The starting design was an 87-residue minibinder that sat with its first and third helices against a loop-rich surface of a bacterial putative tRNA (cytidine(34)-2'-O)-methyltransferase.

Target sequence: MIHVVLFQPEIAPNTGNVGRMCALTRSRLHLIHPLGFVINDRNLRRAGMDYWRALDVHEHRDWASFRASAVAPRRLWLFTTKSTRCFWDARFEDGDGLVFGNEGSGAPEWLHAEIGDEQRVTIPHANPELRSLNLSTAAGIATYEALRQVGLPTQSRAES

Starting binder: MTAEEALDRLFDIMQEALEKNGGYKDENGEKRTDFSEYEPEMKELFEKLKEYYDEGDPEAEKAIERVYDYIGPLSPELKEFLERLLQ

In silico complex, binder last:
């Protein structure tokens, strides 16, 4: 199982897309407050996000609460454009957490420092003139590379 | 008004405040939102949640936890008000 961790996400559709990917891959999603939008049953129904009820999703008041949580991963990888280490060179393990900064400001410096240089990685892109990938695109690429290494869980719950 | 209705109204206020006044950072780089124009109504809703919480309503307990998660990081002042109210 891979954990996907969104640090203070700001754009609801991006988080929704990541959530759908996590539901389909049986990955655990962590949302670190503050969020830039509200998640409640009324808004989920309006958006047609029925999969959200089946999603293994956890909201955390702050980073410290996330790190102290029994459901949190022990090993963390920060996906950041401020690293020169290509994520293809990372060796992912079952239970690892993939951390993504928010759409507006990415991850703060203290988060970069906490994760440490050895586990900060980047998704390379050929065009240096463009900014980073969309959050949901980056999360999708990273999660499927991690799953390629550790194995995709089977969808046994749906066989009823 | 039920505890669920009070929470829904707080979330509607929060969503409006984020759209109108959100996006500034304090001296430590932490995101804040200005709730000052909504503060009277928010405090009334907090007091309503307190009433149900004192009655042992499990929906009020869940609502208060969500309020801490969504509003507390954005406004230390409102977080402190809620904490004092619940003492």
């Amino acid at each position: 199982m891979i954990h996907v961790v969104l640090f203070q996400p700001e754009i609801a559709p991006n988080t929704g897309n990541v959530g759908r990917m996590c539901a389909l891959t049986r990955s655990r999603l962590h949302l670190i407050h503050p969020l830039g939008f509200v998640i409640n049953d009324r808004n989920l129904r309006r958006a047609g996000m029925d999969y959200w009820r089946a999603l293994d999703v956890h909201e955390h008041r702050d980073w410290a609460s996330f790190r102290a949580s029994a459901v949190a991963p022990r090993r963390l990888w920060l996906f950041t454009t401020k690293s020169t280490r290509c994520f293809w060179d990372a060796r992912f393990e079952d239970g690892d957490g993939l951390v993504f900064g928010n759409e507006g400001s990415g991850a703060p410096e203290w988060l970069h420092a906490e994760i440490g240089d050895e586990q900060r990685v980047t998704i390379p892109h050929a065009n240096p003139e463009l900014r980073s990938l969309n959050l949901s695109t980056a999360a999708g690429i990273a999660t499927y590379e991690a799953l390629r290494q550790v194995g995709l869980p089977t969808q046994s719950r749906a066989e009823s | 008004m039920t505890a669920e209705e009070a929470l829904d109204r707080l979330f509607d206020i929060m969503q409006e405040a984020l759209e109108k006044n959100g996006g500034y950072k304090d001296e430590n780089g932490e995101k804040r939102t200005d709730f000052s124009e909504y503060e009277p109504e928010m405090k009334e809703l907090f007091e309503k949640l307190k009433e149900y919480y004192d009655e042992g309503d499990p929906e009020a307990e869940k609502a208060i936890e969500r309020v801490y998660d969504y509003i507390g990081p954005l406004s230390p002042e409102l977080k402190e008000f809620l904490e004092r109210l619940l003492q």

All structures here were predicted, and every binding outcome was computed from them rather than measured.

The site centred on the target loop from His33 to Asn40. From binder helix 1, Phe11, Met14 and Gln15 gathered around target Val38, while Asp12 paired with target Arg42. From helix 3, Tyr70 lay across the loop, Pro73 and Leu74 covered target Pro34, and Tyr68 and Asp69 met target Arg61. Each step was made on the working design, meaning the best variant so far.

Step 1. Compared with the starting design, the binder carrying Y68L showed a predicted loss of affinity. Binder Tyr68 had rested against target Arg61, and with leucine the complex could not be placed reliably. An aromatic ring offers arginine a broad face, which leucine may have failed to replace in this setting.

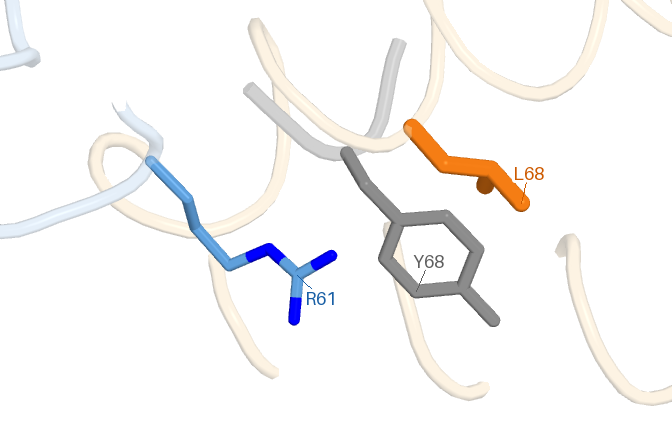
Y68L beside target Arg61, with the old side chain gray, the new one orange and target residues blue. Throughout, dashed lines are the polar contacts of just the one model drawn; the text goes by what most predictions agree on, which may be fewer bonds.

Step 2. Under K31Y, the modelled interaction was essentially unaffected. Binder Lys31, on the second strand, had formed a salt bridge with target Glu10 and leaned on Pro34, whereas tyrosine only grazed Glu10. A new salt bridge between binder Arg66 and target Glu59 may have compensated. Lysine stayed.

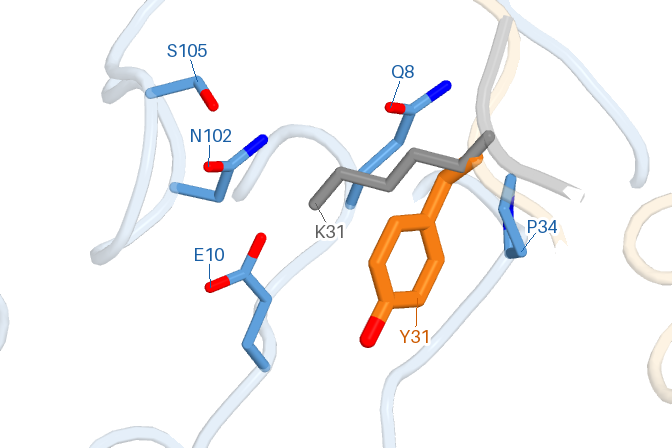
K31Y among target Gln8, Glu10, Pro34, Asn102 and Ser105.

Step 3. The model indicated that R66S weakened the interface. Binder Arg66 had reached from helix 3 to hydrogen-bond with the backbone of target Ile39. Serine made no lasting contact, probably because it is too short to span that gap.

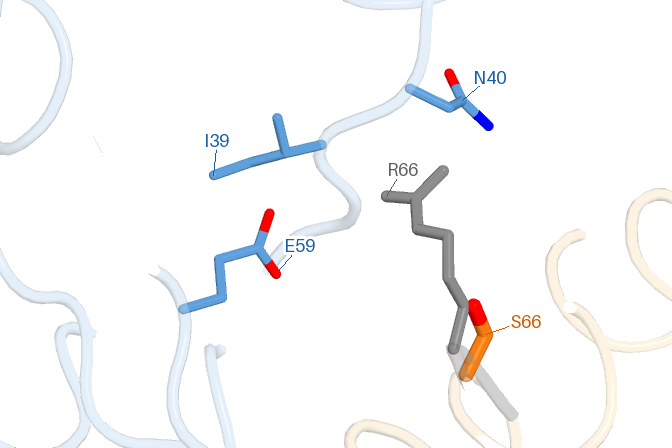
R66S near target Ile39, Asn40 and Glu59.

Step 4. With K25A/R66E present, the binder's hold was expected to loosen greatly. Binder Lys25, on the first strand, had only brushed target Ser105, while Arg66 had supplied the bond to Ile39. No dependable bound arrangement emerged. Glutamate cannot donate a hydrogen bond as arginine does, a plausible cause, although the two changes were not separated.

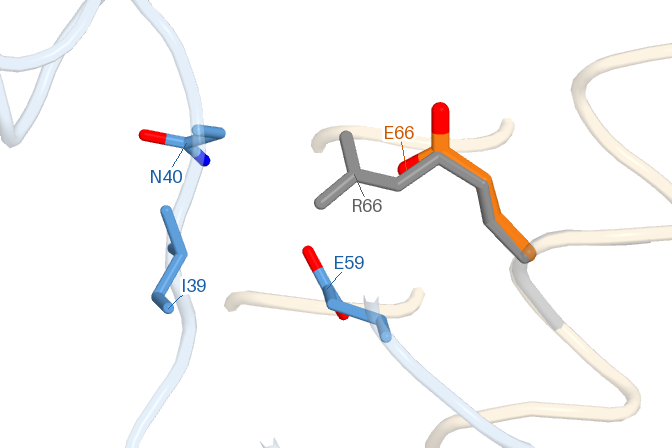
R66E laid onto the earlier design's pose, with target Ile39, Asn40 and Glu59.

Step 5. R66L/Y68E made predicted binding much weaker. The changes removed the side chains with which helix 3 had bonded to target Ile39 and rested on Arg61, and the binder's placement became uncertain. Glutamate might seem a natural partner for arginine, but any such attraction did not rescue this pair.

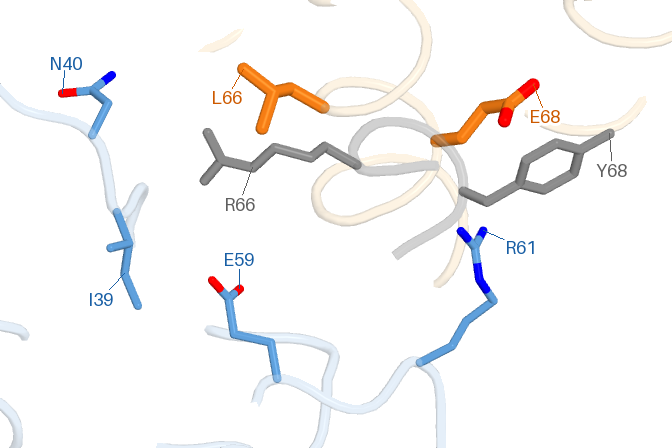
R66L/Y68E with target Ile39, Asn40, Glu59 and Arg61.

Step 6. In the prediction, Q15F rendered the binder far less sticky toward the target. Binder Gln15 had both touched target Val38 and hydrogen-bonded to its backbone. The variant found no convincing fit, perhaps because a rigid, nonpolar ring was hard to accommodate against the loop's polar backbone.

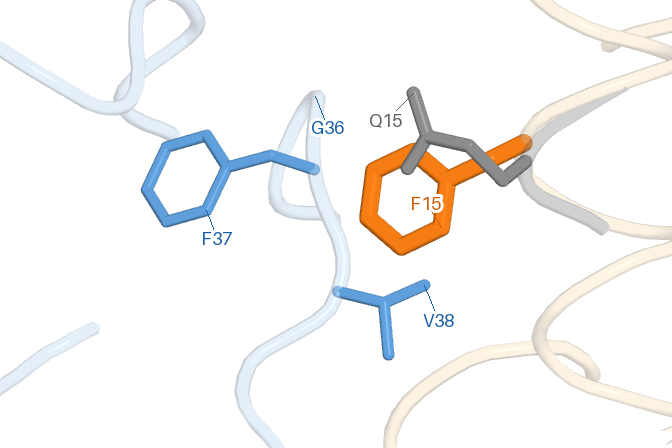
Q15F superimposed on the earlier design's pose, beside target Gly36, Phe37 and Val38.

Step 7. Against the working design, still the starting sequence, R66L/P73H showed a large loss of computed affinity. Binder Arg66 had bonded to target Ile39, and binder Pro73 had nestled against target Pro34. The new contacts could not be read with confidence. Leucine cannot make that hydrogen bond, and histidine is bulkier and more polar than proline, so either could have contributed.

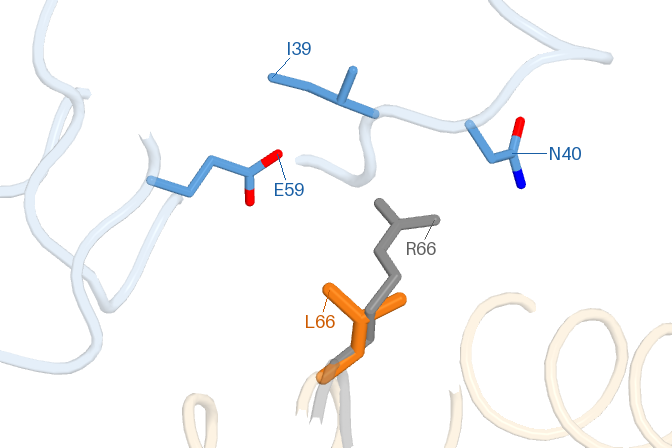
R66L laid onto the earlier design's pose, near target Ile39, Asn40 and Glu59.

Step 8. Under F11D/K79E, interaction with the target was predicted to be favoured. Binder Asp11 kept phenylalanine's contact with target Val38 and added a hydrogen bond to Asn40. On helix 4, where Lys79 had lacked a stable partner, Glu79 formed a salt bridge with target Arg61. That arginine also gained contact with binder Pro73, while losing its packing with Tyr68 and its salt bridge with Asp69. Both new acids found suitable polar partners, so neither could take sole credit. The pair was carried forward.

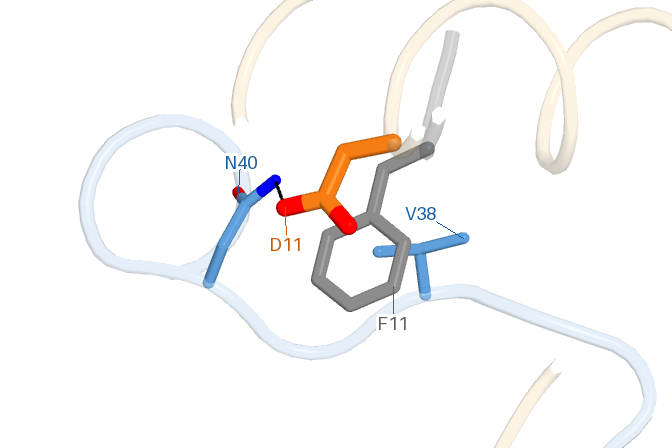
F11D beside target Val38 and Asn40.

Step 9. According to the model, D12M/Q15R severely weakened the interface. Binder Asp12 had paired with target Arg42, and Gln15 had bonded to the backbone of target Val38. The variant had no trustworthy placement. Removing an acid and adding a positive charge near Arg42 may have turned attraction into repulsion.

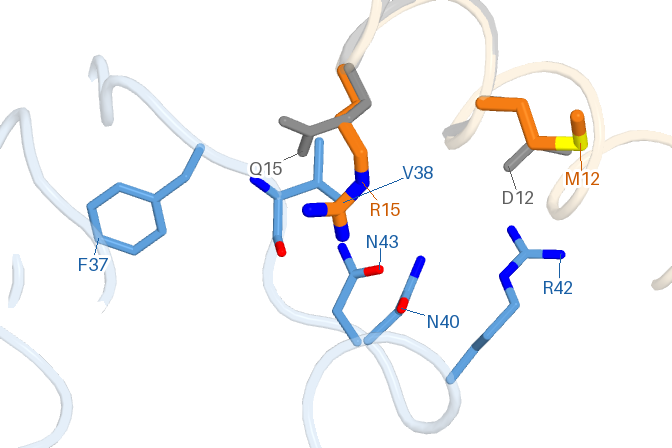
D12M/Q15R superimposed on the earlier design's pose, with target Phe37, Val38, Asn40, Arg42 and Asn43.

Step 10. Given M14A/Y70R, the predicted hold loosened sharply. Binder Met14 had pressed on target Val38. Binder Tyr70 had covered target His33, Leu35, Val38 and Glu59, hydrogen-bonding to Glu59 and the Ile39 backbone. No well-defined complex remained, probably because a small alanine and a charged arginine could not replace so much nonpolar packing.

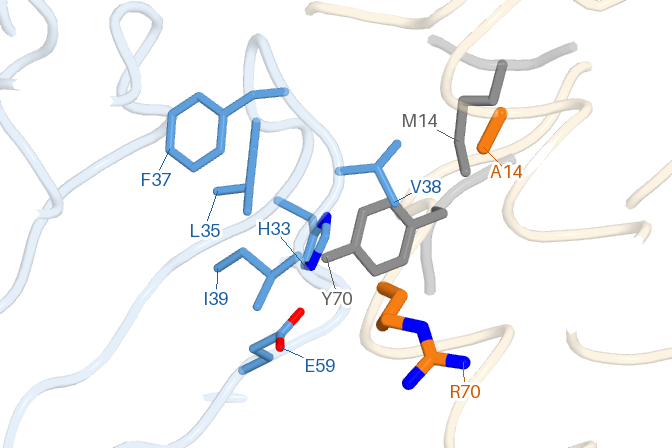
M14A/Y70R among target His33, Leu35, Phe37, Val38, Ile39 and Glu59.

Step 11. G23M made computed binding stronger. Gly23, in a binder loop, had made no consistent contact, whereas methionine reached target Gly36. A glycine leaves the target backbone exposed, and covering it with a flexible side chain plausibly explained the gain. Binder Gln15 lost its hydrogen bond to target Val38, so that bond was dispensable here. Met23 joined the working design.

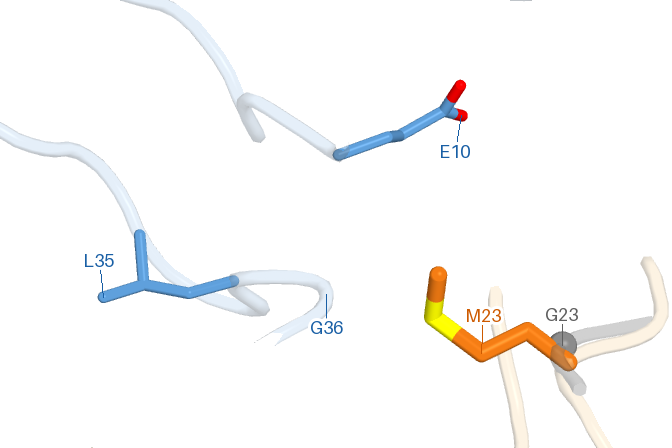
G23M near target Glu10, Leu35 and Gly36.

Step 12. As modelled, Y68L/D69L rendered the binder stickier. Binder position 68 only skimmed target Arg61, before and after. Binder Leu69 kept aspartate's backbone hydrogen bond to target His33 and its contacts with His33 and Arg61, then extended onto Glu59 and His60. Wider packing and the removal of an acid near Glu59 offered a likely explanation, though D69L was never tried alone. Y68L had hurt in step 1, but Tyr68 had since largely let go of Arg61, a reminder that the cost of a change can depend on its neighbours. Both changes were kept.

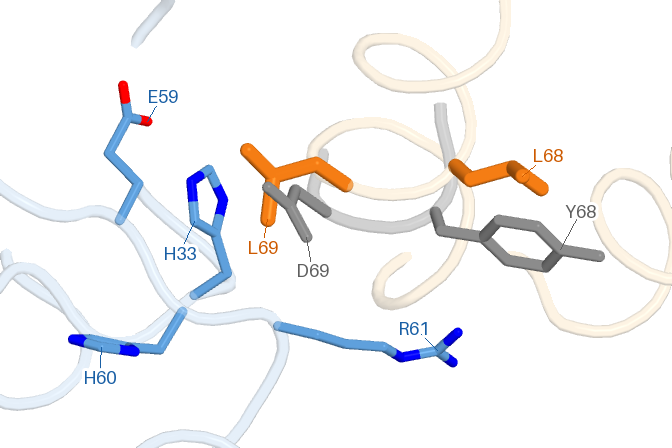
Y68L/D69L with target His33, Glu59, His60 and Arg61.

Step 13. Relative to the working design, the binder carrying K31L showed about the same predicted affinity. Leucine gave up the salt bridge to target Glu10, kept contact with Pro34 and added Gln8, while binder Leu18 settled against target Phe37. Packing apparently made up for the lost charge pair. The change was not adopted.

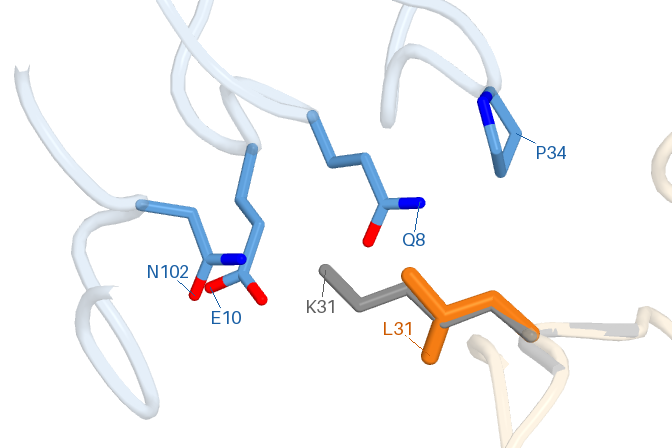
K31L among target Gln8, Glu10, Pro34 and Asn102.

Step 14. Under D11L/M23L, the computed interaction was little affected. Binder Leu11 still met target Val38 but could not hydrogen-bond to Asn40. Binder Met23 had by then only lightly touched target Glu10, Leu35 and Gly36, and Leu23 lay against Glu10. Binder Arg66 also gained a salt bridge to target Glu59. These gains and losses may have cancelled, and the working design stood.

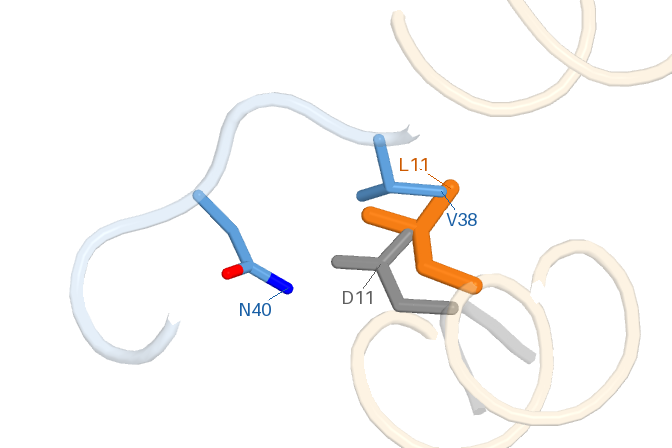
D11L beside target Val38 and Asn40.

Step 15. The model had L18Y/K31R weakening the interface greatly. Binder Leu18 had sat loosely by target Leu35, Gly36 and Phe37, and tyrosine lay more fully against the latter two. Binder Arg31 preserved the salt bridge to target Glu10 and the contact with Pro34. These contacts did not explain the loss.

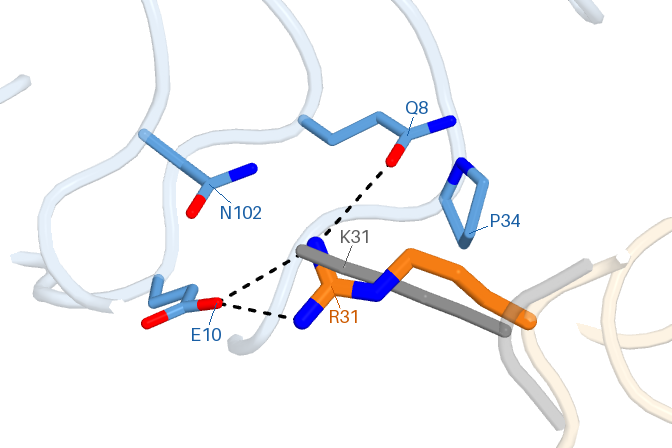
K31R among target Gln8, Glu10, Pro34 and Asn102.

Step 16. With L18Y alone, the binder's hold was predicted to loosen greatly, so tyrosine was sufficient for a loss like that in step 15. It again met target Gly36 and Phe37. Binder Gln15 regained its packing and hydrogen bond with target Val38, and binder Met23 reached target Pro34. However, binder Met14 lost target Val38, and Tyr70 lost both Leu35 and Val38. The larger ring may have wedged the central packing apart, at a cost the added contacts could not repay. Leucine stayed.

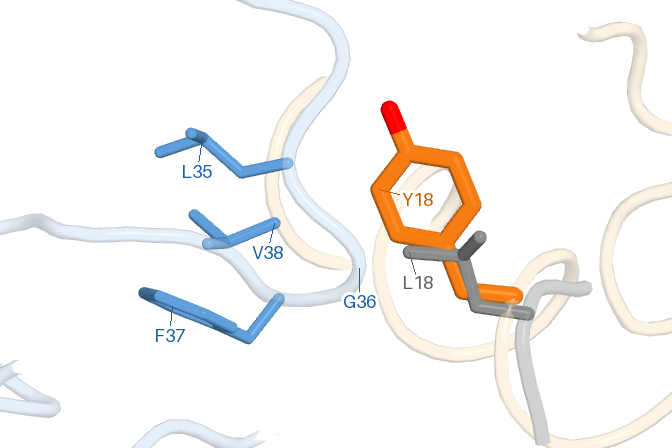
L18Y beside target Leu35, Gly36, Phe37 and Val38.

The best design overall came from step 12 and carried F11D/G23M/Y68L/D69L/K79E. It was predicted to bind far better than the start, with a confidently modelled interface.

Final binder: MTAEEALDRLDDIMQEALEKNGMYKDENGEKRTDFSEYEPEMKELFEKLKEYYDEGDPEAEKAIERVLLYIGPLSPELEEFLERLLQ

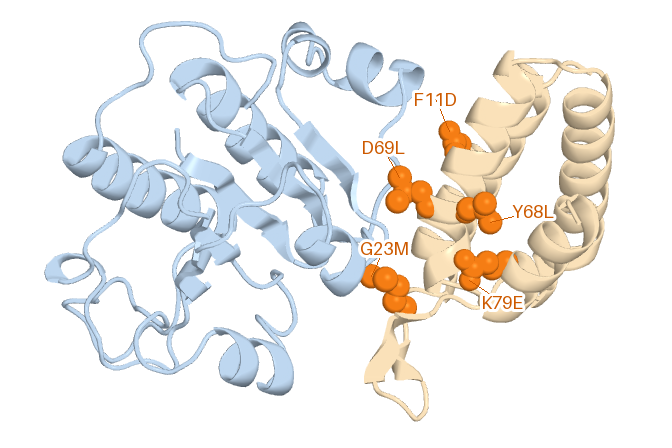
The whole final complex, with the target pale blue, the binder pale orange and side chains that differ from the start as orange spheres.

Taken together, the predictions favoured a binder that covered the target's His33 to Asn40 loop with closely fitted, largely nonpolar side chains. Binder Tyr70 and Met14 lay over target Val38, Pro73 and Leu74 over Pro34, and Leu69 across His33 and the stretch from Glu59 to Arg61. Methionine was preferred to glycine at binder position 23. Around this core, the favoured design placed acids at positions 12 and 79 opposite target Arg42 and Arg61, a long hydrogen-bond donor at 66 for the Ile39 backbone, and a neutral, polar glutamine at 15.

Binder position 31 tolerated lysine, tyrosine or leucine, and position 11 accepted aspartate or, alongside M23L, leucine. The predictions argued against aromatic bulk at 15 or 18, against replacing Arg66, and against combinations that made helix 1 more positive near target Arg42 or stripped away Met14 and Tyr70. Above all, they favoured preserving the packing around target Val38 over adding contacts elsewhere.